Student: The target is ATP synthase subunit delta from Carnobacterium, possibly just one domain of it: MNNRQLADAFYQDSKEKGIVDVAFDNMMDVRQVLETIPNLGTILVDPRLEKYKRDHLLADLIQHFDINTQSFLHMLYDYQLISDIRDVVNEFEKIYDYKNRTVVAKVTTAVQLTESQKERLIDVMKQKLDAKKVLLHTIVDEHVLGGVVIEAESQVYDGSIRSNLEALEKQLIR

The starting minibinder is: SEEEEYRKIFKRLIKILESMHKNGFNKSEVSIFLKEMSKGELFQKALKNLSKEEKKELIKKLSKFQ

Co-folded model of the target and the binder:
């Protein structure tokens, strides 16, 4: 596993347990320690220090963290990955920030969406984009036959027959 | 600020030394730890900028190791 995969695994585990915000706070606390002691991860794997003493030092340093965060840090330590802890924290923050983003979706439909339809579309888009919030910017365009066109984060989700009709329009109008 | 960072580094160092003493680290092992920390530029600057009171506390904590 690379550091991104380790951070993602911890993020997913934390999400399943409902503690992702606590895990984030704990990872930011680790960052503060590393700002103070930049090579702590290297020291924790240094064979010139007796392992049982390093074990206790780690335990003392992390005892105030959530038990699931402690388990993750112990796993990194036991698998000799703790020297990478700075990069793991950085990758976790990137995942956390991405998952907590707000996405604006431009939605073009042939008729105005009802509030119930907007709510359903927001829920679908949250899952599809893996985003915390989705804000709809709705546009009515009669040329969108029988479907919806959604544009978000430079991606287009074309659920209409408009693309089939665009070829005909070019032949007739151009 | 640099002053605030130096104080954070000192406070963290003292807590680490207390943990190391509690957990039976000897003088040689503490020396290894301090040598690795001293490779950091900010840590070096913090050590050079300790107050008289901080220097006394550091010496006291270090004297406890066998």
């Amino acid at each position: 596993m690379n550091n991104r995969q380790l951070a993602d695994a911890f993020y997913q585990d934390s999400k399943e347990k409902g503690i992702v915000d606590v895990a984030f706070d704990n990872m930011m606390d680790v960052r503060q320690v590393l700002e103070t002691i930049p090579n702590l991860g290297t020291i924790l794997v240094d064979p010139r220090l007796e392992k049982y003493k390093r074990d206790h030092l780690l335990a003392d340093l992390i005892q105030h963290f959530d038990i699931n965060t402690q388990s993750f840090l112990h796993m990194l330590y036991d698998y000799q990955l703790i020297s990478d802890i700075r990069d793991v924290v950085n990758e976790f923050e990137k995942i956390y920030d991405y998952k907590n983003r707000t996405v604006v979706a431009k939605v073009t439909t042939a008729v105005q969406l009802t509030e119930s339809q907007k709510e359903r579309l927001i829920d679908v888009m949250k899952q599809k984009l893996d985003a915390k919030k989705v804000l709809l910017h709705t546009i009515v365009d009669e040329h969108v036959l029988g479907g919806v066109v959604i544009e978000a984060e430079s991606q287009v989700y074309d659920g209409s027959i408009r693309s089939n009709l665009e070829a005909l329009e070019k032949q007739l109008i151009r | 600020s640099e002053e605030e960072e130096y104080r954070k580094i000192f406070k963290r160092l003292i807590k680490i030394l207390e943990s190391m003493h509690k957990n039976g680290f000897n003088k040689s092992e503490v020396s290894i730890f301090l040598k690795e920390m001293s490779k950091g530029e900010l840590f070096q600057k913090a050590l050079k900028n300790l107050s008289k009171e901080e220097k006394k506390e550091l010496i006291k904590k270090l004297s406890k190791f066998q």

Tutor: Every structure and outcome here is predicted, and none is measured.

Student: The first trial combines R12M, G24T, E29D and F33K. Binder Arg12 lies against target Val33, Thr36 and Ile37, and Gly24 makes a backbone hydrogen bond to target Lys53. Glu29 touches target Leu49 and forms a salt bridge with Lys53, while Phe33 rests on target Ile43. What happens?

Tutor: The set is expected to hurt badly, leaving no reliable pose. A shortened acid and a charge beside greasy Ile43 are both suspects, but neither can be singled out. The starting design remains the current lead.

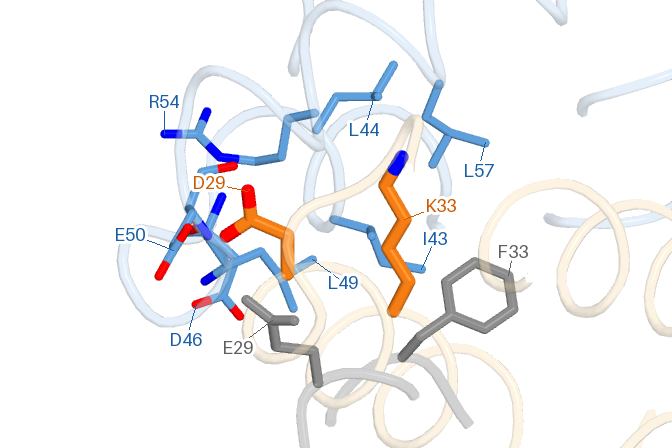
E29D and F33K overlaid on the earlier pose near target Ile43, Leu49 and Glu50, with old side chains gray, new ones orange and target residues blue. Only one of the repeated predictions is pictured each time, with dashes for its possible hydrogen bonds; some don't hold up in repeat predictions, and the text doesn't count them.

Student: What about F33L alone, on the binder's second helix, where the ring meets target Ile43?

Tutor: That is expected to hurt, so Phe33 stays. Leucine still reaches Ile43, but probably covers it less well than a broad ring.

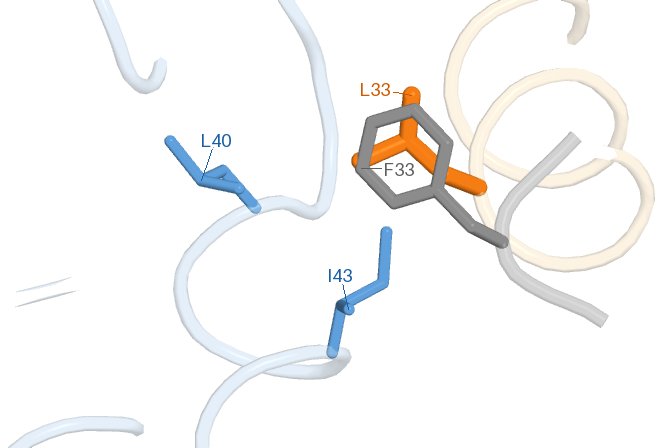
F33L beside target Leu40 and Ile43.

Student: Next come N23M and E36Q. Binder Asn23 touches target His56 and hydrogen-bonds to Asp60. Glu36 has a backbone hydrogen bond to target Asn39, touches Ile43, sits near Asp46 and pairs with Arg48.

Tutor: Together they are expected to hurt severely, and no dependable pose emerges. Methionine cannot donate the side-chain hydrogen bond, and glutamine lacks the charge for Arg48; either loss could matter.

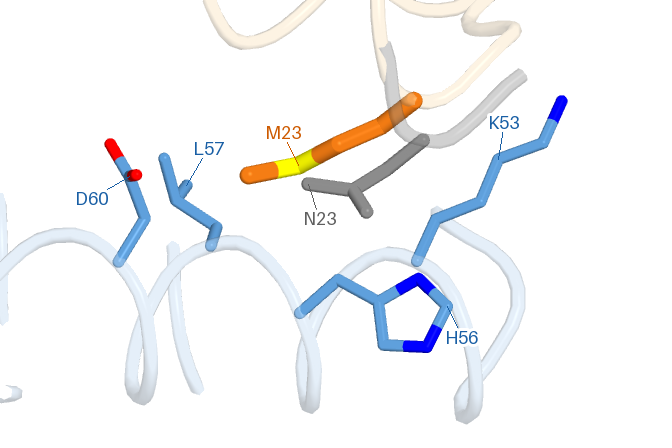
N23M near target His56 and Asp60.

Student: And E29L by itself? Binder Glu29 pairs with target Lys53 and touches Leu49, but also sits near the like-charged Glu50.

Tutor: This one replacement is expected to hurt greatly, with the binder no longer placed convincingly. The salt bridge apparently outweighs any repulsion from Glu50.

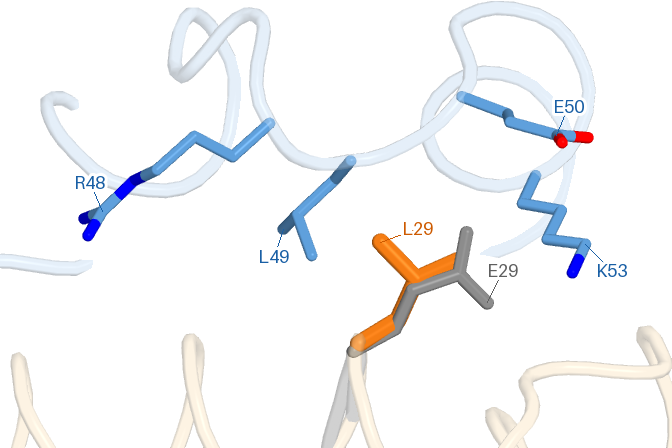
E29L overlaid on the earlier pose near target Leu49, Glu50 and Lys53.

Student: How about N23H with G40S? Binder Asn23 contacts target His56 and Asp60, while Gly40, in a loop, has no lasting partner.

Tutor: The pair is expected to help and becomes the current lead. His23 keeps both contacts, including the hydrogen bond, and Ser40 meets target Pro38. Binder Met37 gains target Ile43, though Lys22 loses its salt bridge to Asp60. Extra contact with the polar bond preserved may explain the gain, but the credit is shared.

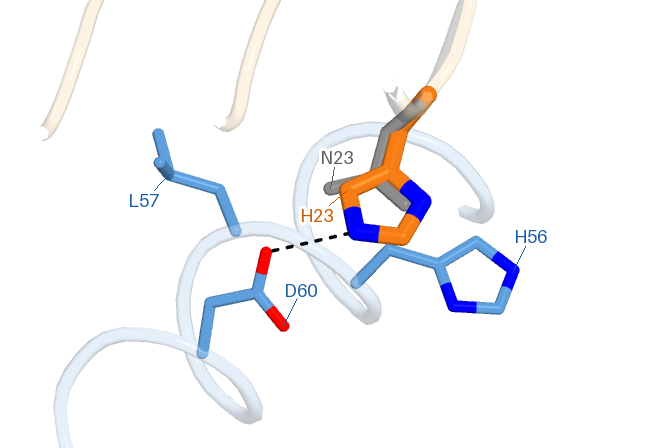
N23H beside target His56, Leu57 and Asp60.

Student: Then M37A, where the binder's second helix presses a methionine against target Ile37 and Ile43?

Tutor: It is expected to help, and joins the current lead. Ala37 only grazes those two, while binder Phe43 moves onto target Ile37 and binder Ile16 leaves it. Perhaps the smaller side chain makes room for the ring.

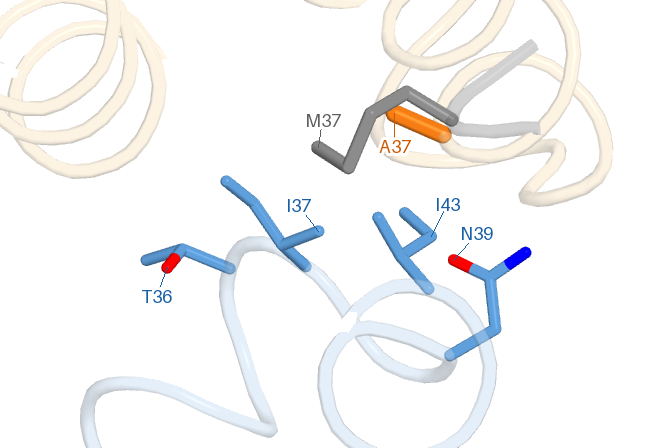
M37A near target Ile37, Asn39 and Ile43.

Student: Now take M20I, F25Y, E29S and I32E. Binder Met20 brushes target Leu57, and Phe25 lies on Lys53 and Leu57. Glu29 holds Lys53, Leu49 and the Glu50 backbone, and Ile32 rests on Arg48 and Leu49.

Tutor: These are expected to hurt heavily, and the pose becomes uncertain. Losing the Glu29 salt bridge fits the E29L result, though the other three may contribute.

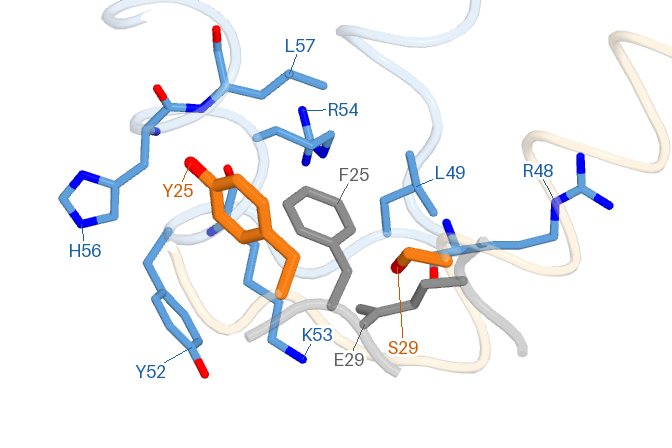
F25Y and E29S overlaid on the earlier pose near target Leu49, Lys53 and Leu57.

Student: What of I9L, R12N, K15F and L42A? On the binder's first helix, Ile9 touches target Thr36, Arg12 spans Val33, Thr36 and Ile37, and Lys15 has no regular partner. Leu42, on the third helix, skims target Glu35.

Tutor: The combination is expected to help, so all four enter the current lead. Leu9 keeps Thr36, Asn12 touches Val33 and hydrogen-bonds to Thr36, and Phe15 settles on target Asp60 and Leu61. Ala42 makes no lasting contact. Binder Lys8 also gains target Gln32, and Lys22 recovers its salt bridge. The new ring and hydrogen bond are plausible contributors, though neither is isolated.

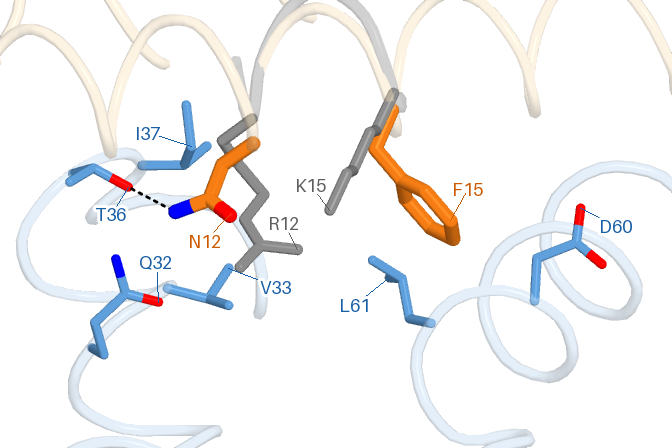
R12N and K15F near target Val33, Thr36, Asp60 and Leu61.

Student: What does F43V do, on the binder's third helix? The ring currently sits on target Ile37.

Tutor: Expect it to hurt a great deal. Valine touches target Thr36 instead, binder Phe33 loses target Ile43, and Lys8 loses Gln32. The large ring seems to help seat its neighbours as well as cover Ile37.

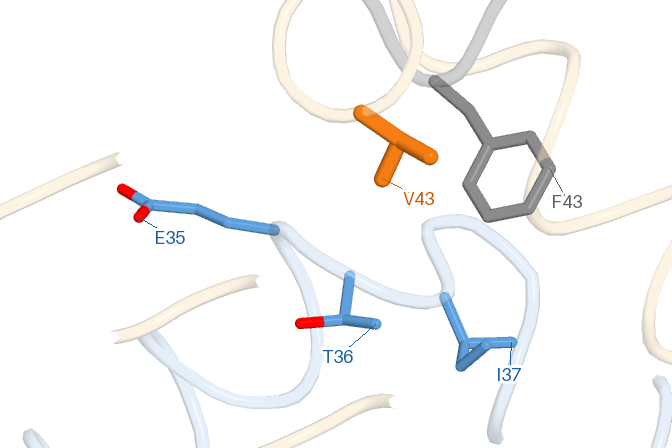
F43V near target Glu35, Thr36 and Ile37.

Student: And K8F, where the binder's lysine leans on target Gln32?

Tutor: No real change is expected, so Lys8 stays. Phenylalanine touches the same glutamine, and binder Leu9 gains target Ile37. A polar partner probably offers a ring little advantage.

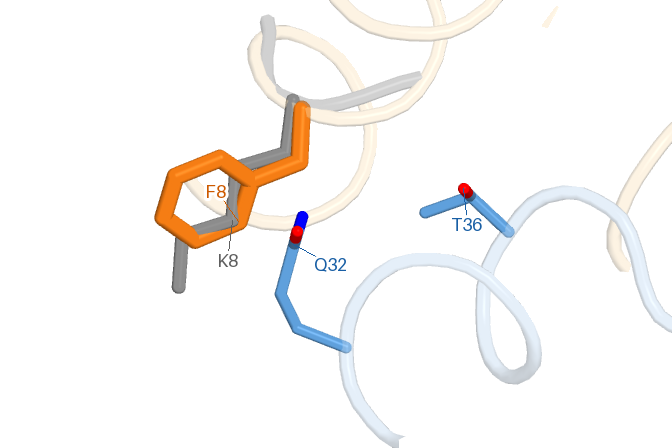
K8F beside target Gln32 and Thr36.

Student: Consider N12H, E29R, F33W and K39M. Binder Asn12 contacts target Val33 and Thr36, Glu29 holds Leu49, Glu50 and Lys53, Phe33 covers Ile43, and Lys39 just reaches Asn39.

Tutor: The group is expected to hurt sharply, with no trustworthy pose. Arg29 would put a positive charge beside target Lys53, and tryptophan may be too bulky, but the causes cannot be separated.

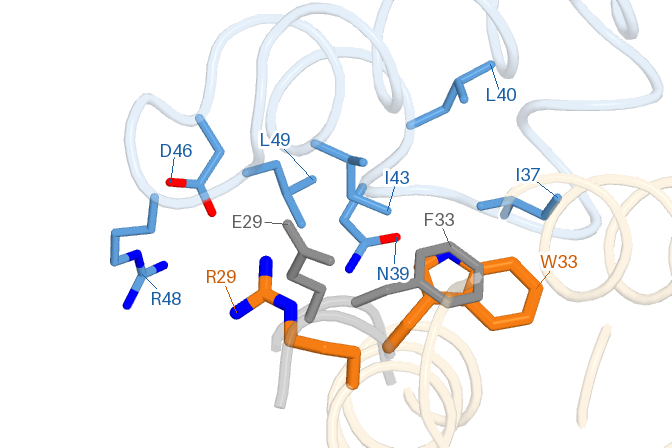
E29R and F33W near target Ile43, Arg48 and Leu49.

Student: What about K22F with I32A? Binder Lys22 forms a salt bridge with target Asp60, and Ile32 lies against Arg48 and Leu49.

Tutor: They are expected to hurt. Neither new side chain holds a contact, and binder Phe25 loses target Leu57. Despite some new contacts elsewhere, giving up both a charge pair and a nonpolar contact probably costs more.

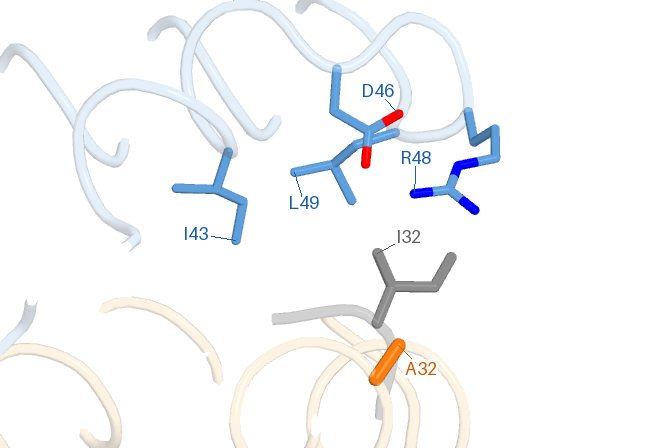
I32A near target Arg48 and Leu49.

Student: Suppose we combine S40V and F43L. Binder Ser40 touches target Pro38, and Phe43 touches Ile37.

Tutor: That is expected to hurt substantially. Val40 keeps Pro38, but Leu43 misses Ile37 and only brushes target Thr36. This echoes F43V and points to the missing ring, although Val40 may share the blame.

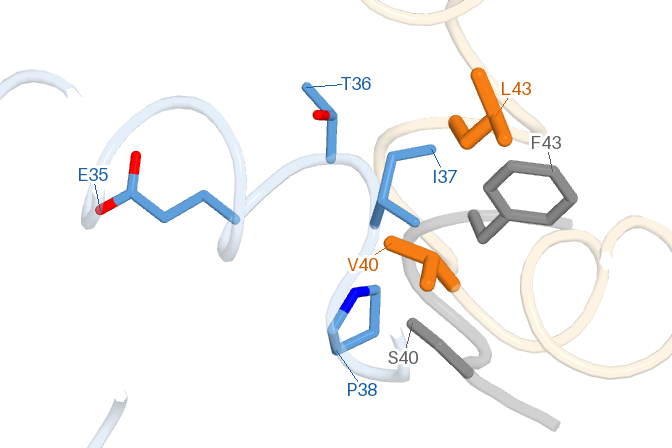
S40V and F43L near target Thr36, Ile37 and Pro38.

Student: How do F25K, E36Y, A37L and F43Y fare? Binder Phe25 rests on target Lys53 and Leu57, Glu36 engages Asn39, Ile43 and Arg48, Ala37 grazes Asn39, and Phe43 covers Ile37.

Tutor: They are expected to hurt severely, and no credible pose remains. Possible causes include a lysine facing target Lys53, the lost pairing with Arg48 and renewed bulk at binder position 37.

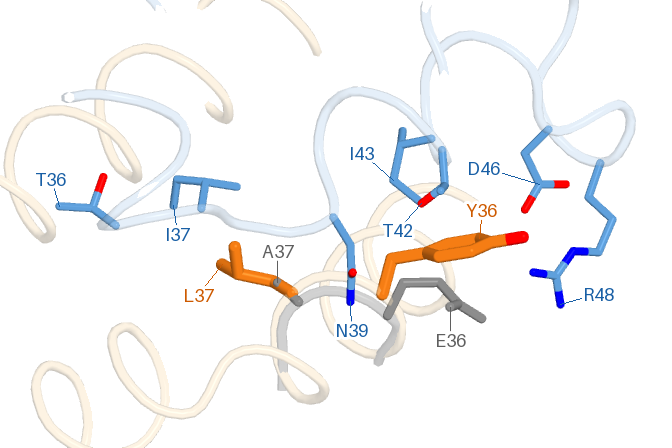
E36Y and A37L overlaid on the earlier pose near target Asn39, Ile43 and Arg48.

Student: Then L13F, M20L, S31E and K55R? Binder Leu13 and Met20 lightly touch target Ile37 and Leu57, respectively, while Ser31 and Lys55 have no lasting contacts.

Tutor: The expected effect is about neutral, and the current lead stands. Phe13 reaches target Thr36 and Leu20 settles on Leu57, while Glu31 and Arg55 find no partner. However, binder Asn12 loses its hydrogen bond and Phe25 loses Leu57, so gains and losses may cancel.

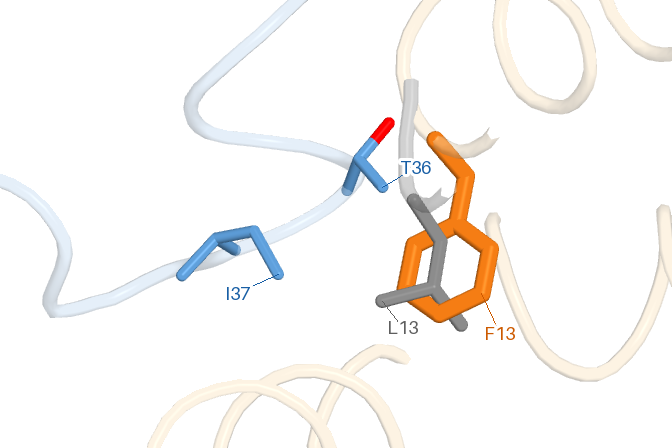
L13F beside target Thr36 and Ile37.

Student: What about F33Y, adding a hydroxyl to the binder ring that sits on target Ile43?

Tutor: It is expected to hurt markedly. Tyrosine keeps Ile43 and adds target Ile37, so the contacts alone do not explain it. Burying a hydroxyl among nonpolar side chains may be the cost.

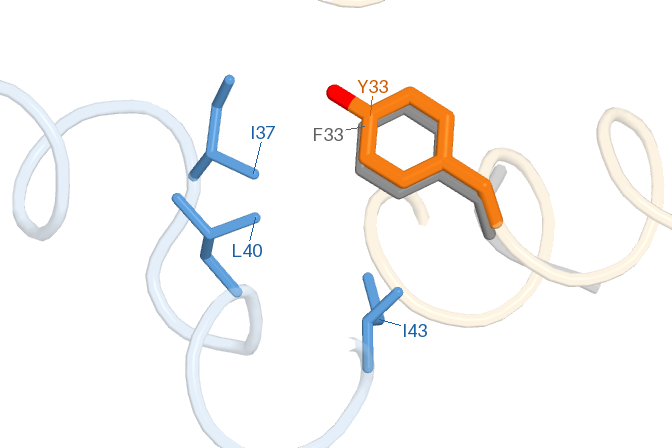
F33Y among target Ile37, Leu40 and Ile43.

Student: And K39L, on the binder's second helix, where the lysine hardly reaches target Asn39?

Tutor: It is expected to make little difference, and Lys39 stays. Leucine finds no steady partner, suggesting a peripheral position. Nearby contacts shift, with binder Phe43 even losing target Ile37, and they do not explain the neutral result.

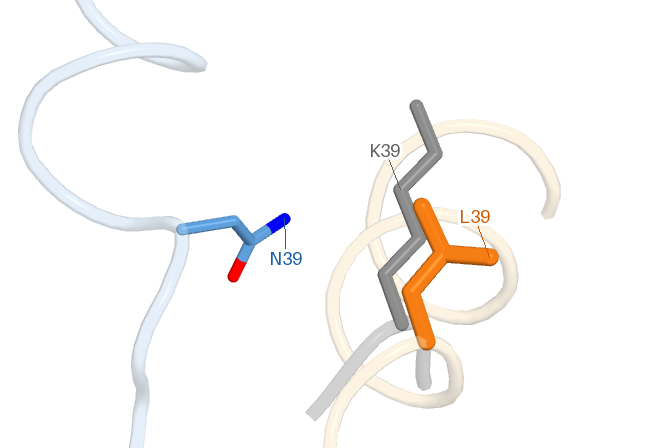
K39L near target Asn39.

Student: What happens with N12F? Binder Asn12 touches target Val33 and hydrogen-bonds to Thr36.

Tutor: The outcome is expected to be much the same, so Asn12 is kept. The ring contacts target Val33, Ile37 and Leu61, and this wider nonpolar contact may offset the lost hydrogen bond.

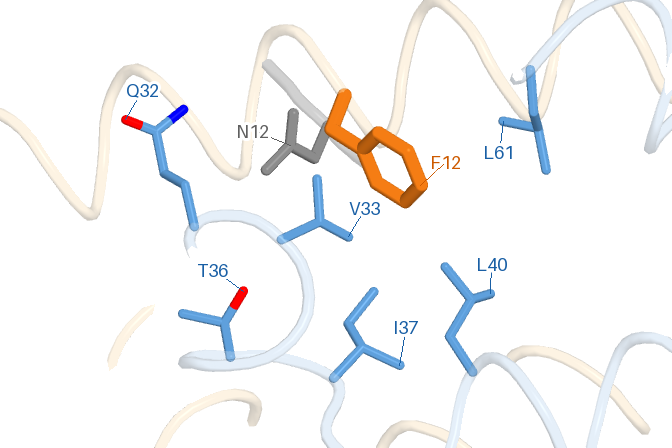
N12F near target Val33, Thr36, Ile37 and Leu61.

Student: Which design is best overall?

Tutor: The current lead, carrying I9L, R12N, K15F, N23H, M37A, G40S and L42A. It is predicted to be far better than the start, with a confidently modelled interface. Its sequence is: SEEEEYRKLFKNLIFILESMHKHGFNKSEVSIFLKEASKSEAFQKALKNLSKEEKKELIKKLSKFQ

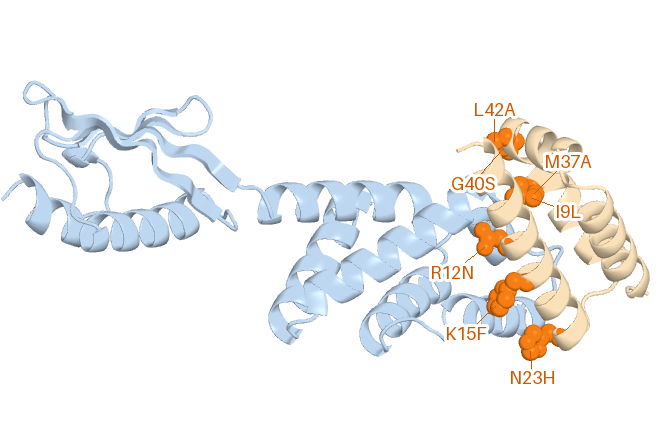
The whole final complex, with the target pale blue, the binder pale orange and side chains that differ from the start as orange spheres.

Student: So what does this target want from a binder?

Tutor: The predictions favor nonpolar cover for its isoleucines, flanked by matched charges. The clearest preferences are binder Glu29 against target Lys53, Phe33 on target Ile43 and Phe43 on target Ile37, with a small residue at binder position 37.

Combined replacements give weaker support for binder Glu36 pairing with target Arg48, Ile32 on Leu49, Phe25 on Leu57 and Phe15 on Leu61. They also favor hydrogen-bond donors such as binder His23 and Lys22 around target Asp60. Binder positions 8 and 39 look tolerant, and position 12 accepts either asparagine or phenylalanine.

The predictions argue against removing the acid at binder position 29, shrinking the ring at 33 or 43, or adding a hydroxyl at 33, even when that brings an extra contact.